# Fitting a nanobody to an OmpR/PhoB-type domain

A tryptophan on one of the target's strands lies alongside a helix bearing tyrosine, cysteine and glutamate, with loops completing the site. The target is an OmpR/PhoB-type domain-containing protein from Bacillota, and the sequence used may represent just one domain.

Target sequence: MTVKEQSVPLTKGEYAICEYLTLHSGQIFTKEQIYENVFGFDAEGDSSVIAMHVKNIRAKLKEHDAAPIETVWGVGYKWKKENDL

Starting nanobody: QVQLVESVGGLVQPGDSLRLSCAASGPTFFGLQMAWFRQVPGKEREFVSHISFLGKTNYADSVEGRFTISRDSAKRTVYLQMNTLAPEDTAAYYCAAVNSLSIKRISEEQFDSWGQGTLVTVSS

Predicted complex (target, then binder):
């Protein structure tokens, strides 16, 4: 069966964030928590880079009509449960 | 690779519904393309349904409108809701997965992880 082609070119950092959030789908994480769990052993940068990665992930996924990352204002980010998509 | 475990199938009557589940275990779920295939003894394994890592769904013509694929990322589980079952739906059902952010064609050689299969029998 042939389907509409789907290819999402995520960077290593973007992929790692998506994987972390997906594995904990529905759970809310602060930028600091995401940074620590995904990039915590890399001394470069700080948690402020998470917002930029999320922005880039959102742009790439929107090309495929997907918006799985929710901003919980004042708290952080979560991967939406499928019932909320 | 991921390990896939299907739910127990069953013996049902024509017109009945049955829901299969497929739990994926392993460190990754995000990039998984997941699918259901089925096989009648003596025939080739045939495509039933697919869900992309972004939640886009595809169905074989023979099941479209009767079967629904869905997933729950928190449970790392994919479901196949089978409604209006007919004797022609009798088969071993297999869950399949591949970790890929790119897909153009759905065929059994695209998938590198498979469940053991579960038998669904629709009596006549």
């Amino acid at each position: 069966m042939t389907v509409k082609e789907q290819s999402v070119p995520l960077t290593k950092g973007e992929y790692a964030i998506c994987e972390y959030l997906t594995l904990h789908s529905g759970q809310i994480f602060t930028k600091e928590q995401i940074y620590e769990n995904v990039f915590g052993f890399d001394a470069e940068g700080d948690s402020s880079v998470i917002a930029m990665h999320v922005k880039n992930i959102r742009a790439k996924l929107k090309e495929h009509d997907a918006a799985p990352i929710e901003t919980v204002w004042g708290v952080g980010y979560k991967w939406k449960k499928e019932n909320d998509l | 690779q991921v390990q896939l475990v299907e739910s127990v199938g069953g013996l049902v009557q024509p017109g009945d519904s049955l829901r299969l589940s497929c739990a994926a275990s392993g460190p990754t779920f995000f990039g998984l393309q997941m699918a259901w295939f089925r096989q009648v003894p003596g025939k080739e394994r045939e495509f039933v349904s697919h869900i992309s890592f972004l939640g886009k769904t595809n169905y074989a013509d023979s099941v479209e409108g009767r079967f629904t694929i869905s997933r729950d990322s928190a449970k790392r589980t994919v479901y196949l809701q089978m409604n209006t079952l007919a004797p022609e739906d009798t088969a071993a059902y297999y869950c399949a997965a591949v970790n890929s952010l790119s897909i153009k064609r759905i065929s059994e050689e695209q998938f590198d992880s498979w469940g053991q299969g579960t038998l669904v029998t629709v009596s006549s």

Residues are numbered sequentially along each chain, without an antibody numbering scheme. Nothing was assayed: all structures and effects on binding are model predictions.

In the starting design, the nanobody's CDR1 loop lay against the target helix around Tyr15, CDR2 reached toward target His64, and CDR3 formed backbone hydrogen bonds along the target's N-terminal stretch. A script chose the substitutions, and each mutant was compared with the baseline, the best design up to that point.

## Mutant 1: p.Gly55Ser

The CDR2 substitution p.Gly55Ser was predicted to be beneficial. Glycine had made no steady contact, whereas serine brushed target Glu82 and Leu85. A side chain here probably began to fill unused space beside the target's C-terminus. Ser55 joined the baseline.

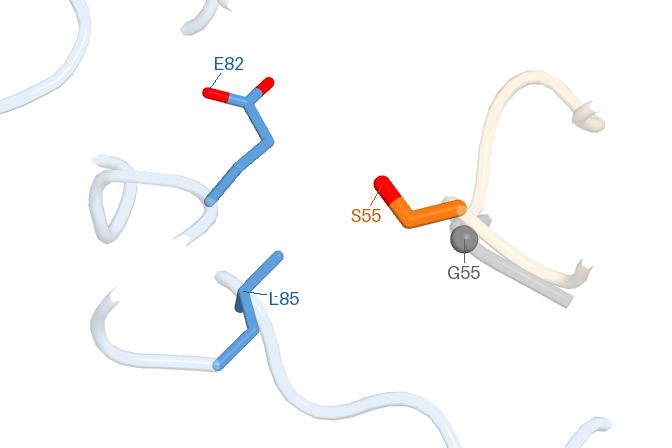
Binder p.Gly55Ser, with the old residue in gray, the new in orange and target Glu82 and Leu85 in blue. In every panel, a dashed line is a polar contact in that particular model; some don't hold up in repeat predictions, and the text doesn't count them.

## Mutant 2: p.Phe30Met

In CDR1, p.Phe30Met was expected to reduce affinity sharply. The phenylalanine had nestled among target Leu10, Tyr15, Cys18, Glu19, Thr22 and Trp79, and with methionine the nanobody could not be placed reliably. A flexible chain, although hydrophobic, apparently could not replace the flat ring. The baseline kept Phe30.

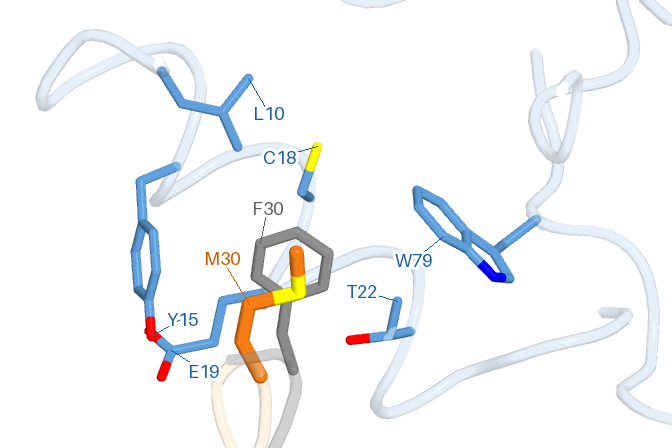
Binder p.Phe30Met with target Leu10, Tyr15, Cys18, Glu19, Thr22 and Trp79.

## Mutant 3: p.Pro27Gln and p.Leu54Gln

Together, p.Pro27Gln in CDR1 and p.Leu54Gln in CDR2 were predicted to be strongly deleterious. Pro27 had only grazed target Glu19, but Leu54 had rested against target Gln6, Leu61, His64 and Ala66. No dependable complex emerged, and the pair was dropped. A polar amide may have suited that partly nonpolar patch poorly, though losing proline's rigidity could also have mattered.

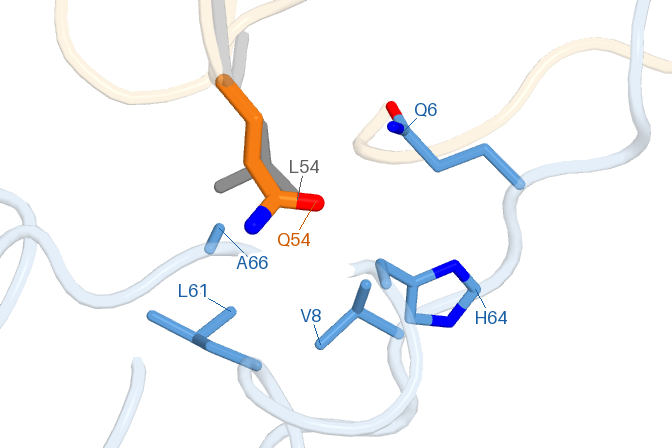
Binder p.Leu54Gln, overlaid on the earlier pose, with target Gln6, Leu61, His64 and Ala66.

## Mutant 4: p.Ser55Val and p.Ile103Thr

Combining p.Ser55Val in CDR2 with p.Ile103Thr in CDR3 was expected to enhance affinity. Valine sat more firmly against target Glu82 and Leu85. Threonine kept isoleucine's backbone pairing with target Gln6, added hydrogen bonds to the backbone of Glu5 and Gln6, and both leaned on and hydrogen-bonded to target His64.

Elsewhere, binder Phe47 left target Met1, and binder Ser52 and Phe53 lost their contacts with target Gln6. The gains presumably outweighed these losses, though neither substitution can be credited alone. Both entered the baseline.

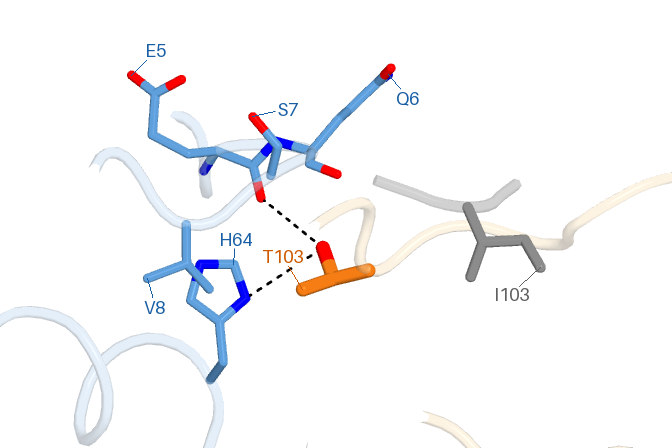
Binder p.Ile103Thr, with the old binder overlaid on the new pose, beside target Glu5, Gln6 and His64.

## Mutant 5: p.Phe29Trp and p.Val55Ser

The pairing of p.Phe29Trp in CDR1 and p.Val55Ser in CDR2 was predicted to be neutral. Tryptophan made fuller contact with target Leu23, and its backbone hydrogen-bonded to target Glu19, while binder Thr28 lost its bond to that glutamate. Serine traded valine's packing for a hydrogen bond to target Glu82, and binder Leu54 gained contact with target Leu61. Gains and losses may have cancelled, and the baseline stood.

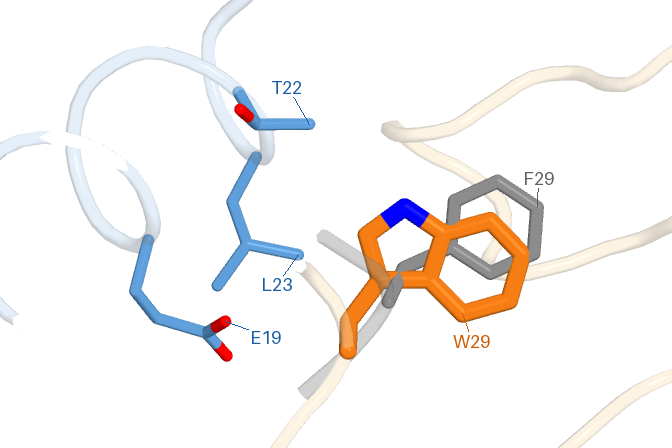
Binder p.Phe29Trp with target Glu19, Thr22 and Leu23.

## Mutant 6: p.Pro27His and p.Phe30Ile

The CDR1 substitutions p.Pro27His and p.Phe30Ile were expected to reduce affinity greatly, and were discarded. No trustworthy binding arrangement was found. Pro27 had no steady contact in the baseline, so the likelier cause was replacing the ring beside target Tyr15 and Trp79 with a smaller, branched side chain.

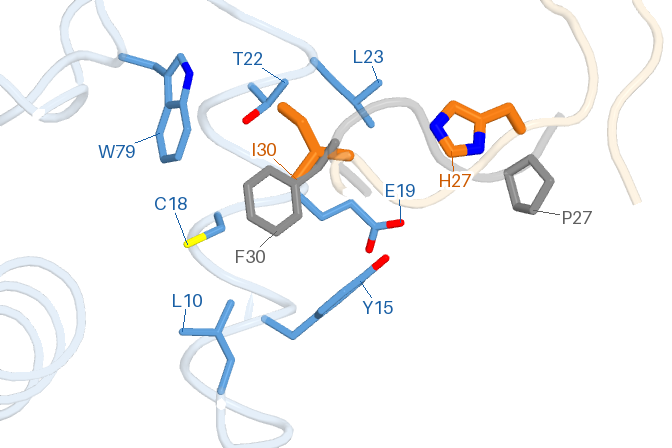
Binder p.Phe30Ile and p.Pro27His, overlaid on the earlier pose, with target Tyr15, Glu19, Leu23 and Trp79.

## Mutant 7: p.Phe29Ile and p.Thr103Val

Introducing p.Phe29Ile in CDR1 and p.Thr103Val in CDR3 was predicted to be highly deleterious. Position 29 swapped a faint contact with target Leu23 for one with Thr22. Valine, shaped like threonine but lacking its hydroxyl, kept only the backbone pairing with target Gln6.

The nanobody shifted: among other changes, its Arg71 gained a salt bridge to target Glu82 while its Ser73 lost a backbone hydrogen bond there. The missing hydroxyl was a plausible cause, but was not tested alone. Neither substitution was kept.

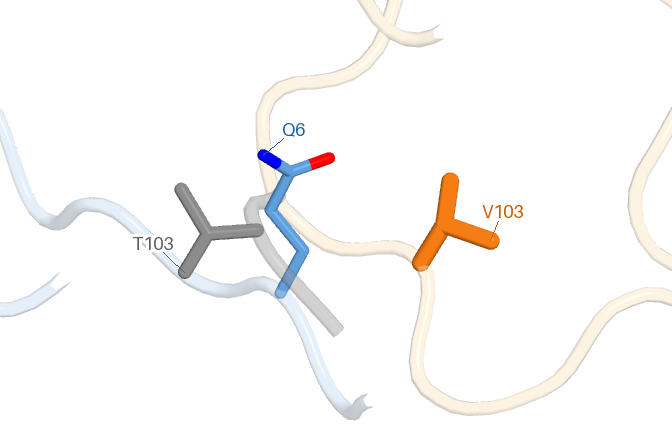
Binder p.Thr103Val, with the old binder overlaid on the new pose, beside target Gln6.

## Mutant 8: p.Leu54Val and p.Asn99Glu

With p.Leu54Val in CDR2 and p.Asn99Glu in CDR3, the mutant was expected to have much reduced affinity. Leu54 had contacted target Ala66, and Asn99 had skimmed target Tyr15. The new complex was too uncertain to show whether shorter reach or added charge was responsible. The baseline was unchanged.

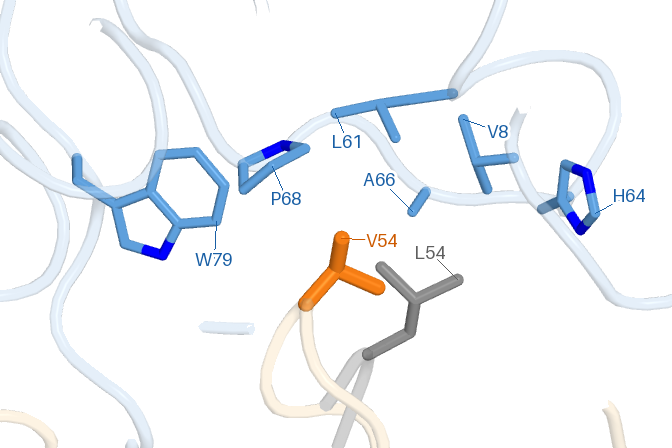
Binder p.Leu54Val with target Val8, Leu61, His64 and Ala66.

## Mutant 9: p.Leu101Ile

On its own, p.Leu101Ile in CDR3 was predicted to be severely deleterious. Leucine had paired its backbone with target Val8 and fitted against Val8, Leu10 and Tyr15, whereas its isomer yielded no credible placement. Branching nearer the backbone may have disturbed the fit or the pairing, suggesting that hydrophobicity alone was insufficient. Leu101 stayed.

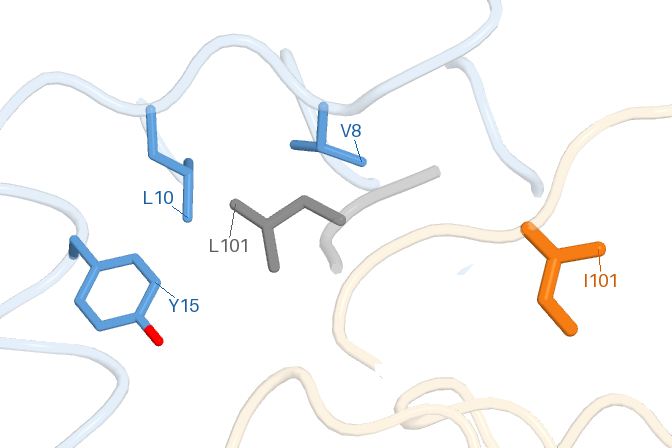
Binder p.Leu101Ile, overlaid on the earlier pose, with target Val8, Leu10 and Tyr15.

## Mutant 10: p.Phe30Ile and p.Val55Asn

Making p.Phe30Ile in CDR1 alongside p.Val55Asn in CDR2 was expected to reduce affinity steeply. The ring beside target Trp79 was gone, a polar amide replaced the valine beside target Leu85, and the binding mode became uncertain. Ile30 was shared with mutant 6, making it the stronger suspect. Both substitutions were set aside.

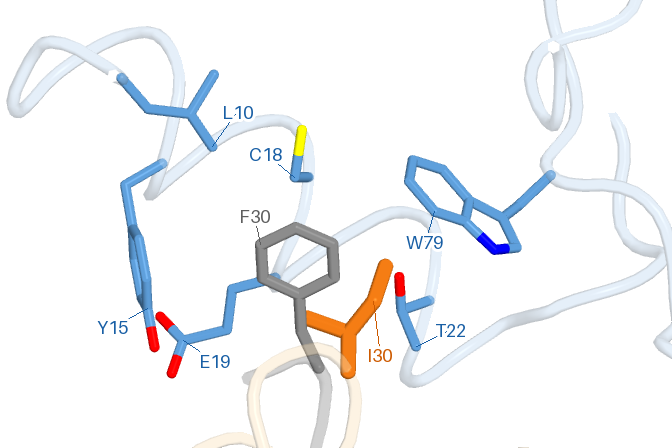
Binder p.Phe30Ile, overlaid on the earlier pose, with target Leu10, Tyr15, Cys18 and Trp79.

## Mutant 11: p.Val55Gly and p.Thr103Ser

The combination of p.Val55Gly in CDR2 and p.Thr103Ser in CDR3 was predicted to be strongly deleterious. Glycine removed the side chain that had met target Glu82 and Leu85. Serine retained a hydroxyl but lacked threonine's methyl, which may have helped seat it against target His64. With no reliable structure, the effects could not be separated, and the baseline held.

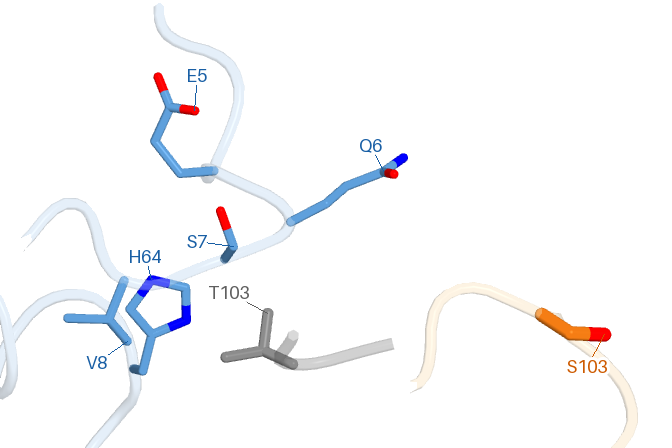
Binder p.Thr103Ser, overlaid on the earlier pose, with target Glu5, Gln6 and His64.

## Mutant 12: p.Leu101Asp and p.Ser102Arg

The neighboring CDR3 substitutions p.Leu101Asp and p.Ser102Arg were expected to reduce affinity drastically. Leu101 had covered target Val8, Leu10 and Tyr15, while Ser102 had hydrogen-bonded to the backbone of target Gln6. The mutant found no convincing fit and was dropped. Burying a carboxylate on that nonpolar surface was probably costly, and arginine's bulk may have added strain.

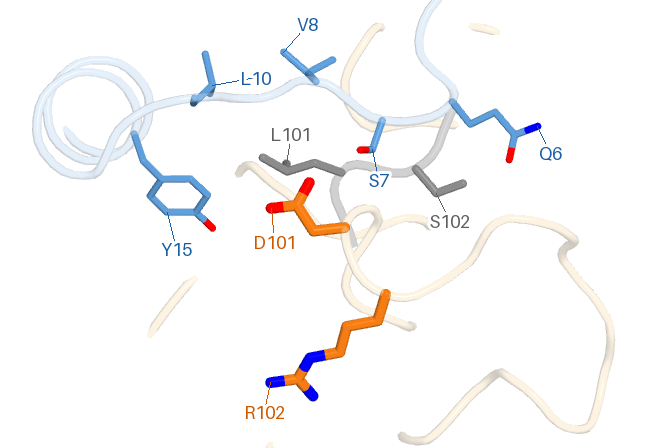
Binder p.Leu101Asp and p.Ser102Arg, overlaid on the earlier pose, with target Gln6, Val8, Leu10 and Tyr15.

## Mutant 13: p.Pro27Asp and p.Leu101Arg

Pairing p.Pro27Asp in CDR1 with p.Leu101Arg in CDR3 was predicted to be highly deleterious. The complex could not be modelled with confidence. Pro27 had no steady contact to lose, so losing leucine's fit against target Val8, Leu10 and Tyr15 was the simpler explanation. Neither change was carried forward.

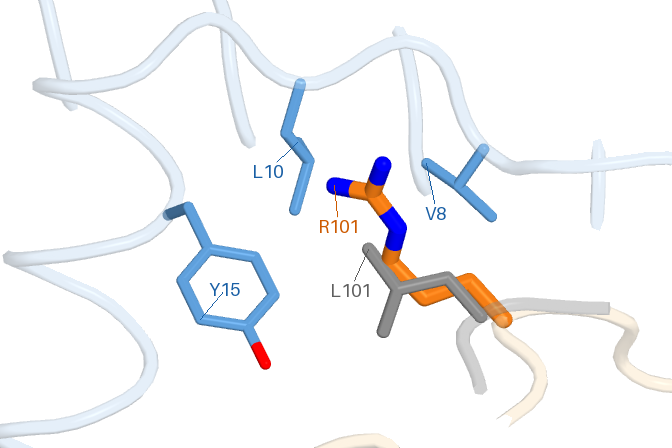
Binder p.Leu101Arg with target Val8, Leu10 and Tyr15.

## Mutant 14: p.Phe29Trp and p.Ser52Asp

Together, p.Phe29Trp in CDR1 and p.Ser52Asp in CDR2 were expected to enhance affinity. The larger ring again settled against target Leu23, and its backbone bonded to target Glu19 as binder Thr28 let go. Position 52 had no steady target contact before or after.

Trp29 had also appeared in mutant 5, where losing Val55 may have masked a benefit. Alternatively, Asp52 helped in a way the contacts did not reveal. Both substitutions joined the baseline.

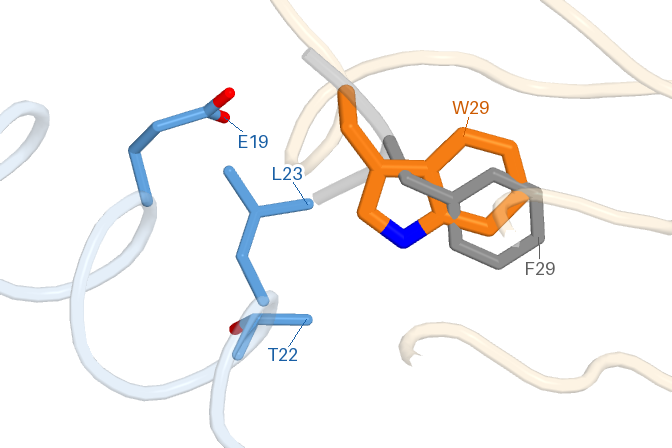
Binder p.Phe29Trp beside target Glu19, Thr22 and Leu23.

## Mutant 15: p.Phe30Trp and p.Thr103His

The substitutions p.Phe30Trp in CDR1 and p.Thr103His in CDR3 were predicted to be severely deleterious. No well-defined complex resulted, and both were rejected. Tryptophan may have overfilled the space beside target Tyr15 and Trp79, or histidine may have disrupted threonine's hydrogen bonds to target Gln6 and His64.

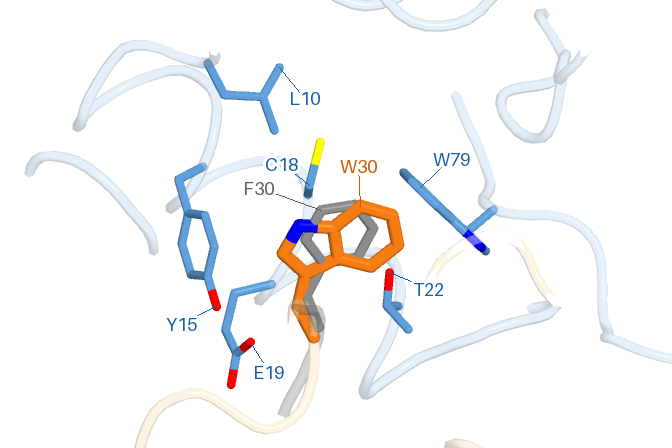
Binder p.Phe30Trp, overlaid on the earlier pose, with target Leu10, Tyr15, Thr22 and Trp79.

## Mutant 16: p.Thr103Ile and p.Lys104Arg

Within CDR3, p.Thr103Ile and p.Lys104Arg were expected to reduce affinity greatly. Isoleucine retained only the backbone pairing with target Gln6, and position 104 moved from target Gln6 to Glu5. Binder Phe47, Asp52 and Asn58 gained contacts along the target's N-terminal stretch, while binder Arg71 left target Glu82. As in mutant 7, losing threonine's hydroxyl may have contributed. The baseline was retained.

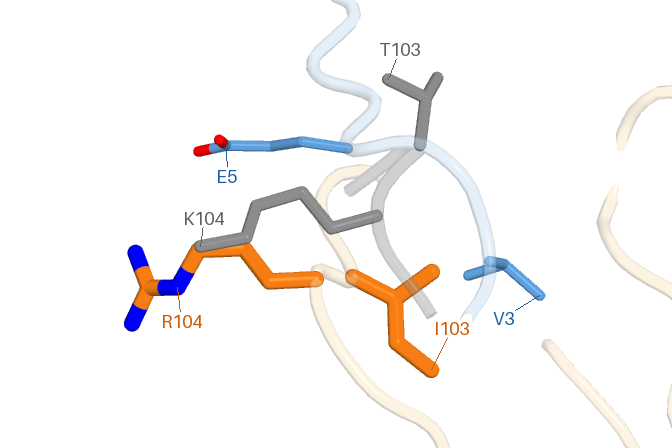
Binder p.Thr103Ile and p.Lys104Arg, with the old binder overlaid on the new pose, beside target Val3 and Glu5.

## Mutant 17: p.Phe30Leu

The single CDR1 substitution p.Phe30Leu was predicted to be strongly deleterious. Leucine still met target Tyr15, Cys18, Glu19 and Thr22, but no longer reached Leu10 or Trp79. Binder Arg71 and Lys104 also lost contact with target Glu82 and Gln6, respectively. Phenylalanine's shape seemed necessary to span the whole pocket, and Phe30 was kept.

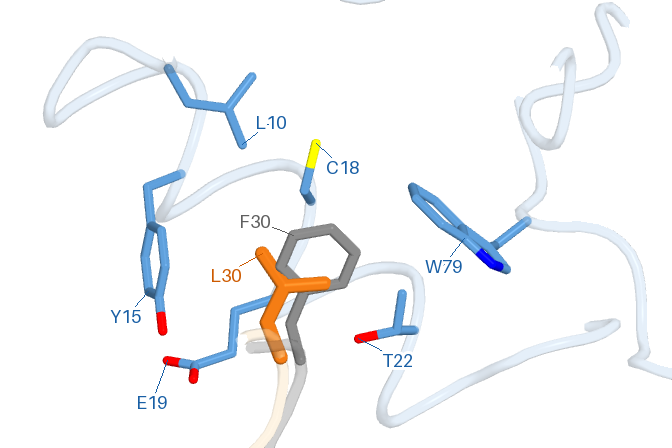
Binder p.Phe30Leu with target Leu10, Tyr15, Cys18, Glu19, Thr22 and Trp79.

## The final design

Mutant 14 was the best overall, differing from the start by p.Phe29Trp, p.Ser52Asp, p.Gly55Val and p.Ile103Thr. It was predicted to be far better than the starting nanobody, with a confidently modelled interface.

Final sequence: QVQLVESVGGLVQPGDSLRLSCAASGPTWFGLQMAWFRQVPGKEREFVSHIDFLVKTNYADSVEGRFTISRDSAKRTVYLQMNTLAPEDTAAYYCAAVNSLSTKRISEEQFDSWGQGTLVTVSS

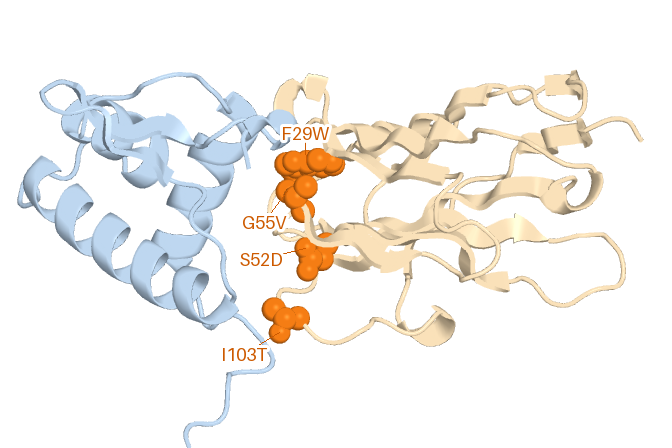
The final complex, with the target in pale blue, the binder in pale orange and side chains that differ from the start as orange spheres.

## What this target wants from a binder

The predictions favor precisely shaped hydrophobic anchors: phenylalanine at binder position 30, spanning from the target helix to Leu10 and Trp79, and leucine at 101, against target Leu10 and Tyr15 with its backbone paired to Val8. Even conservative single substitutions at these positions were predicted to be very costly.

Around the anchors, they favor threonine at 103 to link target Gln6 and His64, and a small side chain such as valine at 55 to meet target Glu82 and Leu85. Tryptophan at 29, over target Leu23, and leucine at 54, beside target Ala66, also appear suitable. These preferences are less certain because they rest mostly on paired substitutions.

The predictions argue against reshaping either anchor, putting charge at 101, leaving glycine at 55, or giving up threonine's combination of hydroxyl and methyl at 103.